# An antibody Fv against a RidA family protein from Pseudomonadota

Target sequence: MIKRHRKHRIMHGAVEHNGVLYVGGHAADDISLGMKEQTRQICGKLDKLLAELDSDKSRILSARIYLSDMTRKEEMNEAWLEWIDGDDLPSRATIGGVDLGDPRRLIEVVIIAAKA

Starting Fv, numbered sequentially along each chain (H: heavy, L: light; target residues have no prefix): VH: DVQLQESGPSLVKPSQTLSLTCSVTGDPDTSGAWSWIRKFPGNRLEYMGFVNGSGSAYYNPSLKSRISITRDTSKNQYYLDLNSVTTEDTATYYCANGVTGYWGQGTLVTVSA VL: DIVLTQSPATLSVTPGNSVSLSCRASQSVDENLHWYQQKSHESPRLLIKYASDRDSGIPSRFSGSGSGTDFTLSINSVETEDFGMYFCQQDDSFPDTFGGGTKLEIK

In silico complex, binder last:
Amino acid sequence: MIKRHRKHRIMHGAVEHNGVLYVGGHAADDISLGMKEQTRQICGKLDKLLAELDSDKSRILSARIYLSDMTRKEEMNEAWLEWIDGDDLPSRATIGGVDLGDPRRLIEVVIIAAKA
Amino acid sequence: DVQLQESGPSLVKPSQTLSLTCSVTGDPDTSGAWSWIRKFPGNRLEYMGFVNGSGSAYYNPSLKSRISITRDTSKNQYYLDLNSVTTEDTATYYCANGVTGYWGQGTLVTVSA
Amino acid sequence: DIVLTQSPATLSVTPGNSVSLSCRASQSVDENLHWYQQKSHESPRLLIKYASDRDSGIPSRFSGSGSGTDFTLSINSVETEDFGMYFCQQDDSFPDTFGGGTKLEIK
């Protein structure tokens, strides 16, 4: 019934129930990069996770985007829009002013997606 | 209980297509990532790509348009096609399941004139 | 691509002694780092998943630690059956990548 994927010490990377994937927060691999490139890295990591769990970016239902600096939101939007087609855009909220632990970490993304 | 086994030719000529089959037994679940990985002479490993339960495939950019990974759910098989091979494609080819971490035994494919 | 650097390339040990094998990632992979053993003419065998979670049926003398960029596989009291190749794999970012391996051999 409930399936848990990608076991880590304090969480699972994704939890699946009734055809819905609840995906944990994702940050970029290289946090020395700017907002646009950190966003691109997150999108690539989400592409892989979704593919492995029989989903894809067109099936994202909800996205919560956490930014350390809201003034950089449009850089994030540029990377987001090059990644997701306009007809497939999920519901989304962007929250700024968030302490993400390291000041170089500019963005973290949490999604919920439907499986195929 | 899951078992994976690679099959196909052991010798392929340059410019031809390398075609391999992975047969899966003991797994009734068709979901997850069904991967191909190769080991070159000298023990370097390269992840080639995977196909998921819905049939969508994802490829290492290093292989670009030369690679195709497909599956047949009715036979519990998935396939690798690698086009336009050269001697640099000589390697032991493995199929693997990315969720369980099980690999097949591997099959050596030599590309030689 | 994320580069995984394993050290040492070869490790000679007398059975009964303990060893540690290193895997270092060029960028953080969080806990998405796995260890495999491969003996001659055998398929790779998953030992440790997600840095520290020992796979079912793996002897307790194997343990893994680390997160981010620095990871260690430890083998307490090496047995003769443990000799072979050990490699790490990351699946945090596509494409997955592998370390160059550490050969564990009898001293």
């Amino acid at each position: 019934m409930i399936k848990r994927h990608r076991k880590h010490r304090i969480m699972h990377g994704a939890v699946e129930h009734n055809g819905v994937l609840y995906v944990g927060g994702h940050a970029a691999d290289d946090i020395s990069l700017g907002m646009k490139e950190q966003t691109r890295q997150i999108c690539g990591k989400l592409d892989k996770l979704l593919a492995e769990l029989d989903s894809d970016k067109s099936r994202i239902l909800s996205a919560r985007i956490y930014l350390s600096d809201m003034t950089r939101k449009e850089e994030m939007n540029e990377a987001w829009l090059e990644w997701i087609d306009g007809d497939d855009l999920p519901s989304r909220a962007t929250i700024g002013g968030v302490d993400l632990g390291d000041p170089r970490r500019l963005i973290e993304v949490v999604i919920i997606a439907a499986k195929a | 209980d899951v078992q994976l086994q690679e099959s196909g030719p052991s010798l392929v000529k340059p410019s031809q297509t390398l075609s391999l089959t992975c047969s899966v037994t003991g797994d009734p679940d068709t979901s997850g990532a069904w991967s191909w990985i190769r080991k070159f002479p000298g023990n370097r490993l390269e992840y080639m790509g995977f196909v998921n339960g819905s049939g969508s495939a994802y490829y290492n950019p290093s292989l670009k348009s030369r690679i195709s990974i497909t599956r047949d759910t009715s036979k519990n098989q998935y396939y690798l096609d690698l086009n336009s091979v050269t001697t640099e494609d000589t390697a032991t080819y493995y199929c693997a399941n990315g969720v369980t971490g099980y690999w097949g035994q591997g099959t050596l494919v030599t590309v030689s004139a | 691509d994320i580069v995984l650097t394993q050290s040492p390339a070869t490790l000679s040990v007398t059975p009964g002694n303990s060893v540690s094998l290193s895997c270092r990632a060029s960028q953080s992979v969080d806990e998405n780092l796995h260890w495999y053993q491969q003996k001659s003419h055998e398929s790779p065998r998953l030992l440790i998943k997600y840095a520290s979670d020992r796979d079912s049926g793996i002897p307790s003398r194997f343990s893994g630690s680390g997160s981010g960029t620095d990871f260690t596989l430890s083998i307490n009291s090496v047995e003769t059956e443990d000799f072979g190749m050990y490699f790490c794999q990351q699946d945090d970012s596509f494409p997955d990548t592998f370390g160059g391996g550490t050969k564990l051999e009898i001293k």

All structures and changes in binding described here were predicted by computation, and none was measured.

## H:A57T

The H:A57T mutant ranked worse than the starting design, which remained the reference. H:Ala57, in CDR-H2, had no consistent contact with the target, and the threonine version could not be placed reliably. The contacts therefore did not explain the loss.

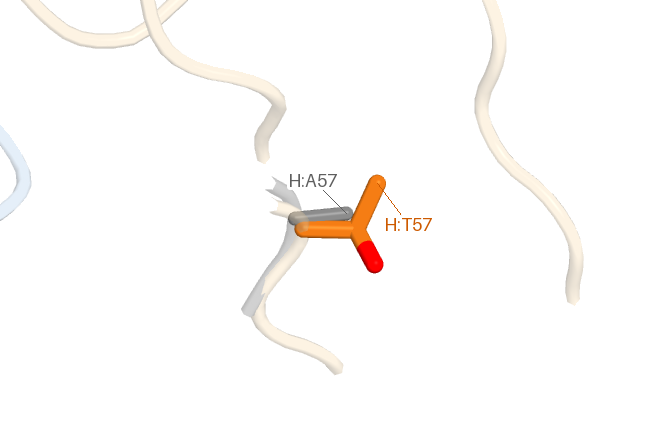
H:A57T, with the old side chain gray and the new one orange; target residues, blue in other close-ups, are too distant to appear. The close-ups each come from a single predicted structure, whose polar contacts are dashed; the discussion ignores those that don't recur across predictions.

## H:F50Y

Predicted affinity fell sharply with H:F50Y. The ring of H:Phe50, in CDR-H2, had rested against Ala51 and Glu52 on a target helix, whereas the mutant gave no dependable complex. Tyrosine adds only a hydroxyl, so the site may have lacked room or a hydrogen-bonding partner for it.

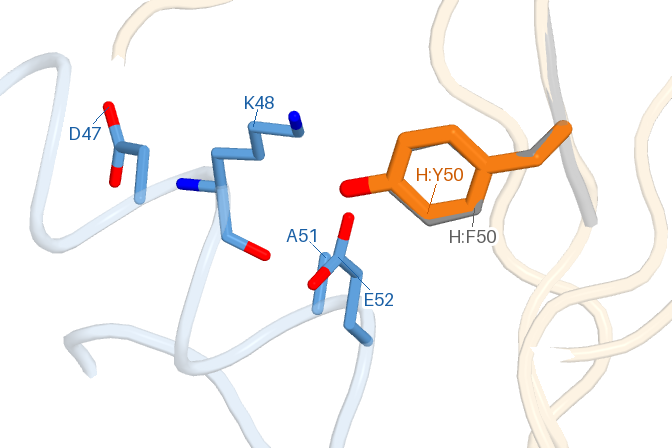
H:F50Y superimposed on the reference pose, beside target Asp47, Lys48, Ala51 and Glu52.

## H:S54E + H:Y58K

The double mutant H:S54E + H:Y58K was predicted to bind far more weakly. In CDR-H2, H:Ser54 had grazed Asp54 and Ala116, while H:Tyr58 had lain against Ala51. The new glutamate may have repelled Asp54, but the mutant's pose was uncertain and neither substitution was tested alone.

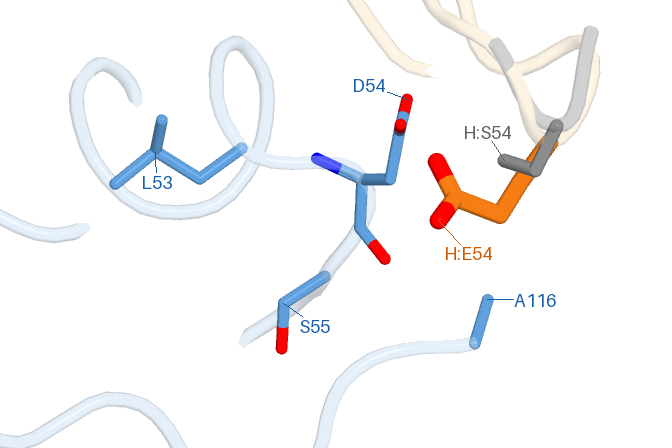
H:S54E superimposed on the reference pose, near target Leu53, Asp54, Ser55 and Ala116.

## H:F50T

H:F50T ranked far worse and yielded no trustworthy pose. The short threonine probably could not cover Ala51 and Glu52 as phenylalanine had. Together with the tyrosine result, this suggested a preference for a large, wholly nonpolar side chain.

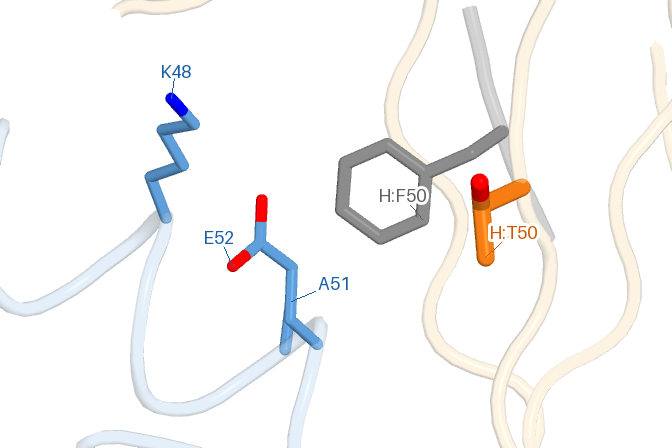
H:F50T with target Lys48, Ala51 and Glu52.

## H:Y58A

H:Y58A caused a large fall in predicted affinity. Alanine removed the ring that had leaned on Ala51, and no convincing binding mode emerged. A methyl group was apparently too little here in an otherwise unchanged Fv, although this did not establish a need for tyrosine itself.

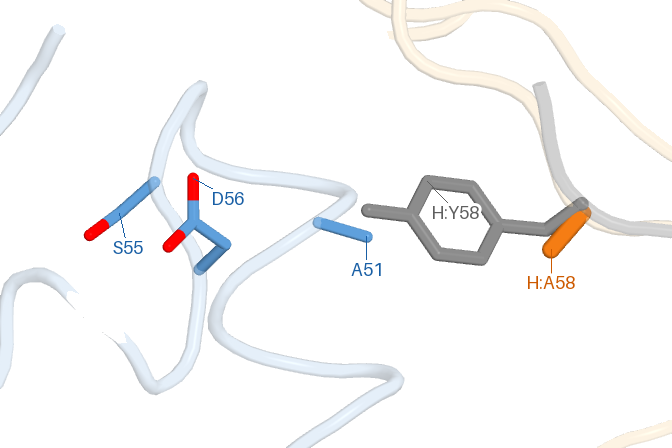
H:Y58A superimposed on the reference pose, with target Ala51, Ser55 and Asp56.

## L:E31M

With L:E31M, the Fv was predicted to bind much more weakly. L:Glu31, in CDR-L1, had lain against His8 and hydrogen-bonded to the backbone of Arg9. Methionine offers similar reach but no carboxylate, so loss of that bond was a plausible cause, though the mutant could not be positioned with confidence.

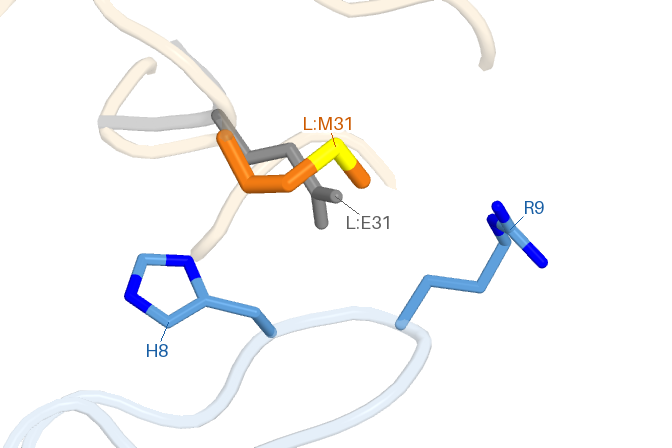
L:E31M with target His8 and Arg9.

## L:N32D

Predicted affinity rose sharply with L:N32D, and this mutant became the reference. L:Asn32, in CDR-L1, had formed a hydrogen bond to His8. Aspartate, nearly identical in shape, kept that bond and added a salt bridge to Arg6. L:Asp91 also gained a salt bridge and a backbone hydrogen bond to Arg6. The added charge probably helped to hold this arginine between two light-chain loops.

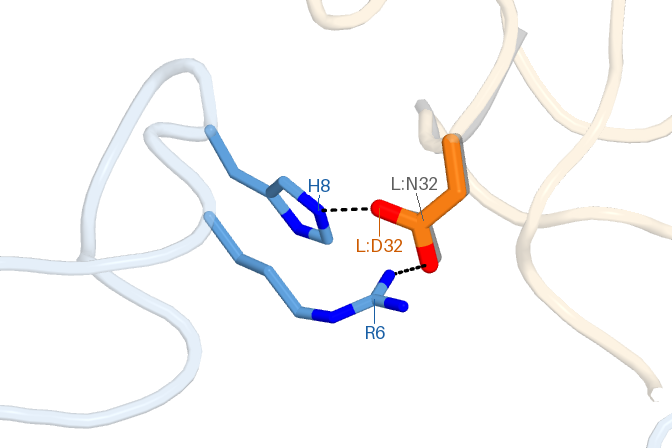
L:N32D with target Arg6 and His8.

## L:D53N

L:D53N ranked better and was carried forward alongside L:N32D. L:Asp53, in CDR-L2, had touched Lys7 without forming a salt bridge. Asparagine preserved the packing and added a hydrogen bond to the Lys7 backbone, perhaps because an amide can donate hydrogen bonds as well as accept them. The improvement came despite the loss of a salt bridge between L:Asp30 and Lys45.

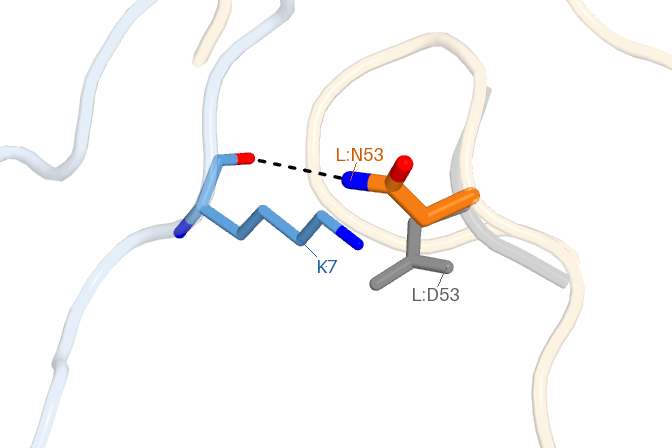
L:D53N with target Lys7.

## L:E31D

The L:E31D mutant was predicted to bind far more weakly than the updated reference. Glutamate had packed against His8 and Arg9 and bonded to the Arg9 backbone. Aspartate, one methylene shorter, reached only His8, through packing and a hydrogen bond.

Meanwhile, L:Asp32 lost its bond to His8, and L:Asp91 lost its hold on Arg6. L:Asp30 regained its salt bridge to Lys45 but approached the similarly charged Asp29. Charge without sufficient reach seemed unable to support the network around this target loop.

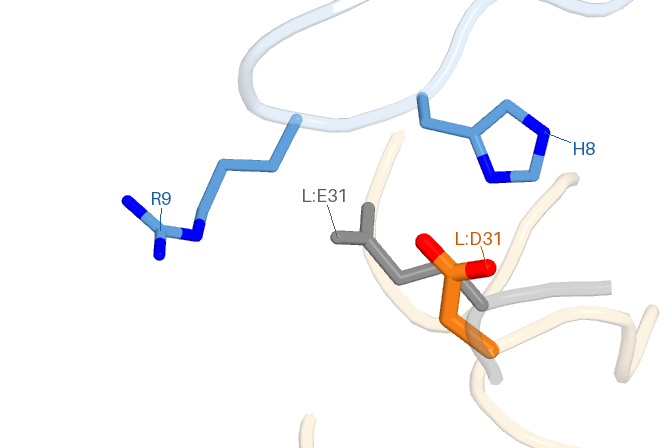
L:E31D with target His8 and Arg9.

## L:Y50M

L:Y50M ranked far worse. Methionine at this CDR-L2 position still lay along Arg6, Lys7 and His8, as tyrosine had, but the hydrogen bond from L:Asp32 to His8 disappeared. The flat, rigid ring may have steadied the target loop in a way that a flexible chain could not.

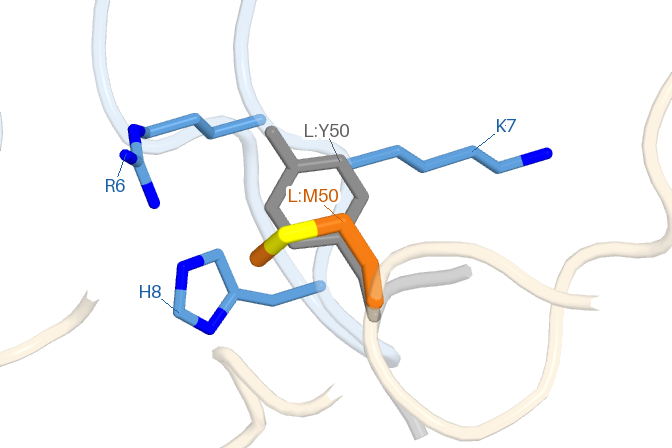
L:Y50M with target Arg6, Lys7 and His8.

## L:D91N

Predicted affinity was essentially unchanged by L:D91N, and aspartate was retained at this CDR-L3 position. Asparagine kept the hydrogen bond from its backbone to Arg6 but gave up the salt bridge. It also removed a negative charge close to Glu52, so lost attraction and relieved repulsion may have cancelled.

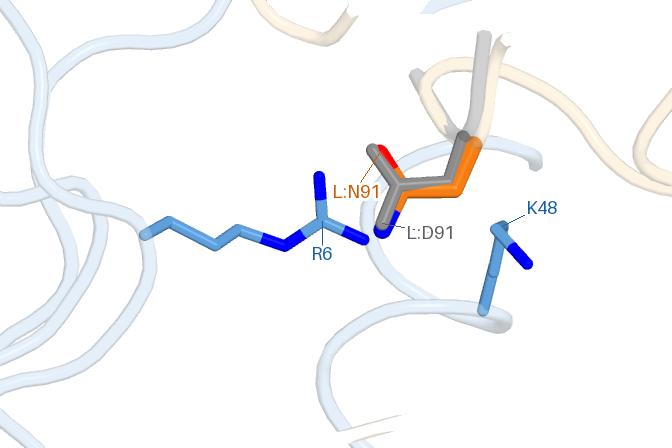
L:D91N with target Arg6 and Lys48.

## L:E31S

With L:E31S, predicted affinity fell steeply. Serine only brushed His8 and lost both the packing and the backbone bond at Arg9. A new salt bridge between H:Asp29 and Lys3 did not make up the difference. The methionine, aspartate and serine mutants together implied that this position needed both the length and the polar tip of glutamate.

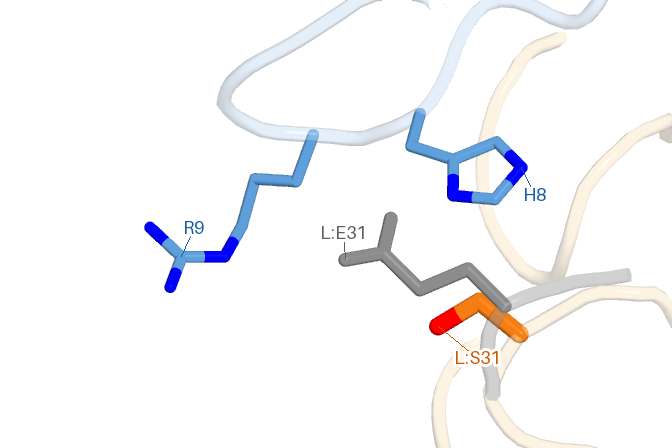
L:E31S with target His8 and Arg9.

## H:S31N

H:S31N ranked about level with the reference and was not adopted. H:Ser31, in CDR-H1, had made glancing contact with Glu52, Asp54 and Lys115, and asparagine made equally faint contact with Lys3. Neither side chain appeared to contribute much.

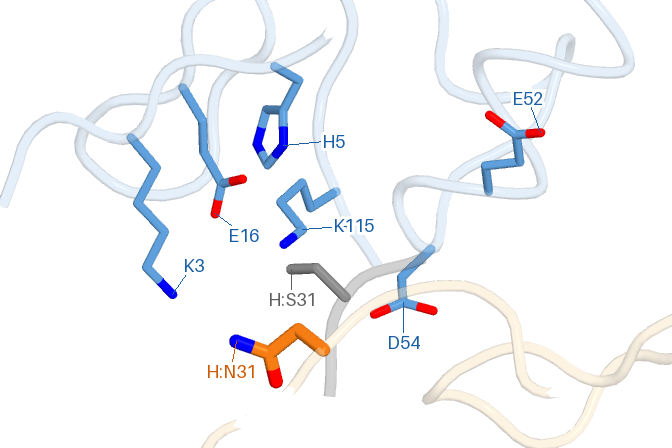
H:S31N with target Lys3, His5, Glu16, Glu52, Asp54 and Lys115.

## H:Y58T + L:F94L

The H:Y58T + L:F94L mutant was predicted to bind more tightly and became the reference. H:Thr58 kept only a trace of tyrosine's contact with Ala51, while L:Leu94, in CDR-L3, rested against Lys48 as phenylalanine had. H:Asn52 recovered the packing against Asp54 seen in the starting design.

The two smaller side chains may have let the Fv settle differently against the helix. Given the poor result with H:Y58A, threonine may have supplied something alanine lacked, or leucine may have compensated. Neither substitution could be credited alone.

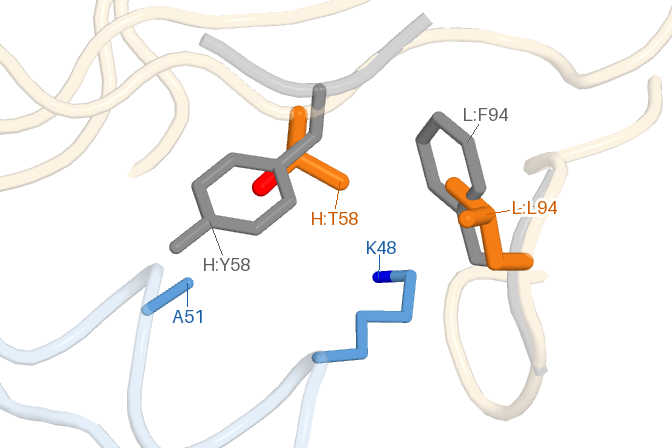
H:Y58T + L:F94L with target Lys48 and Ala51.

## L:D32E

L:D32E lowered predicted affinity. Glutamate kept the hydrogen bond to His8 but lost the salt bridge to Arg6. L:Asp91 also lost its salt bridge and backbone bond to Arg6, and L:Glu31 no longer packed against Arg9. The extra methylene probably put the carboxylate out of position for the arginine.

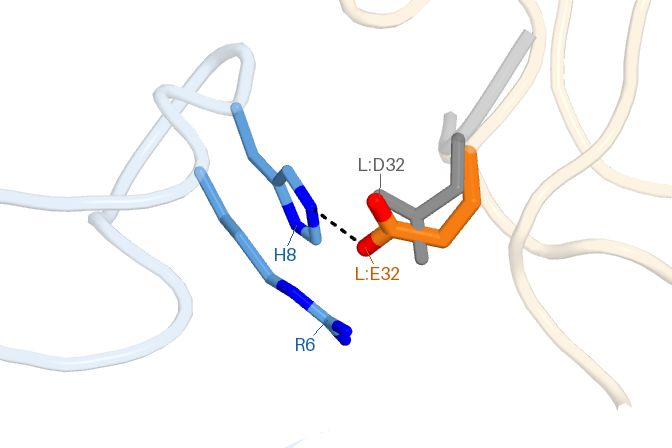
L:D32E with target Arg6 and His8.

## H:G32H

H:G32H made no appreciable difference to predicted affinity, so glycine stayed. H:Gly32, in CDR-H1, had skimmed Glu52 and Asp54, and histidine found no lasting partner. The position seemed to lie at the margin of the interface.

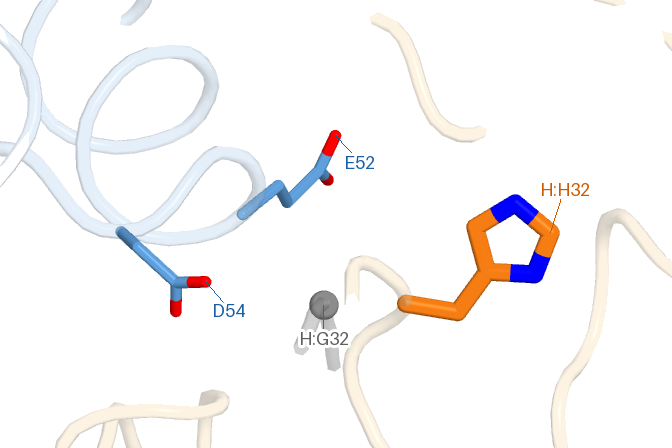
H:G32H with target Glu52 and Asp54.

## H:Y58T + L:N32D + L:D53N + L:F94L

The best design carried these four substitutions. It ranked far better than the starting Fv, and its interface was predicted with confidence.

Final sequence: VH: DVQLQESGPSLVKPSQTLSLTCSVTGDPDTSGAWSWIRKFPGNRLEYMGFVNGSGSATYNPSLKSRISITRDTSKNQYYLDLNSVTTEDTATYYCANGVTGYWGQGTLVTVSA VL: DIVLTQSPATLSVTPGNSVSLSCRASQSVDEDLHWYQQKSHESPRLLIKYASNRDSGIPSRFSGSGSGTDFTLSINSVETEDFGMYFCQQDDSLPDTFGGGTKLEIK

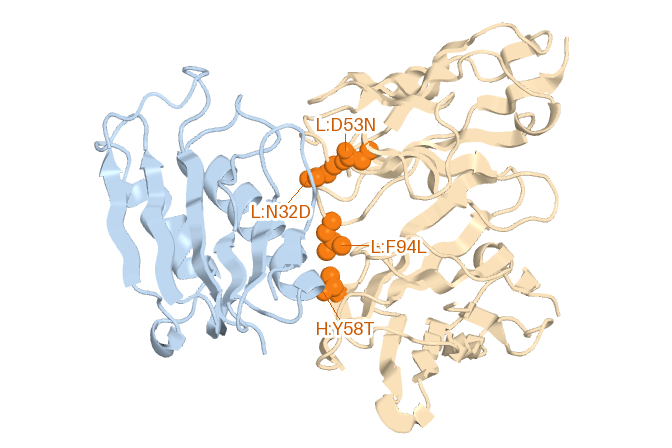
The final complex, with the target pale blue, the Fv pale orange and the substituted side chains as orange spheres.

## What the target wants from a binder

At the target loop from Arg6 to Arg9, the predictions favored acidic side chains of particular lengths: a short aspartate at L:32 for Arg6 and His8, and a longer glutamate at L:31 for the Arg9 backbone. They also favored an aromatic ring at L:50 lying along the loop, and a neutral amide at L:53 bonding to the Lys7 backbone. The charge at L:91, close to both Arg6 and Glu52, was dispensable.

Along the target helix, the predictions favored phenylalanine at H:50 against Ala51 and Glu52, with threonine at H:58 and leucine at L:94 as a pair. Other contacts were present but never tested by substitution. L:Asp92 and L:Asp96 formed salt bridges to Lys45 and Lys48, respectively, H:Asn52 and H:Gly53 engaged Ala51 and Asp54, and L:Gln27 and L:Ser93 met Asp29.

The changes to avoid, by these predictions, were altering the length of either acid at L:31 and L:32, removing their carboxylates, replacing the L:50 ring with a flexible chain, and shrinking or hydroxylating H:Phe50. H:A57T, H:Y58A and H:S54E + H:Y58K were also disfavored, while larger side chains at H:31 and H:32 brought no predicted gain.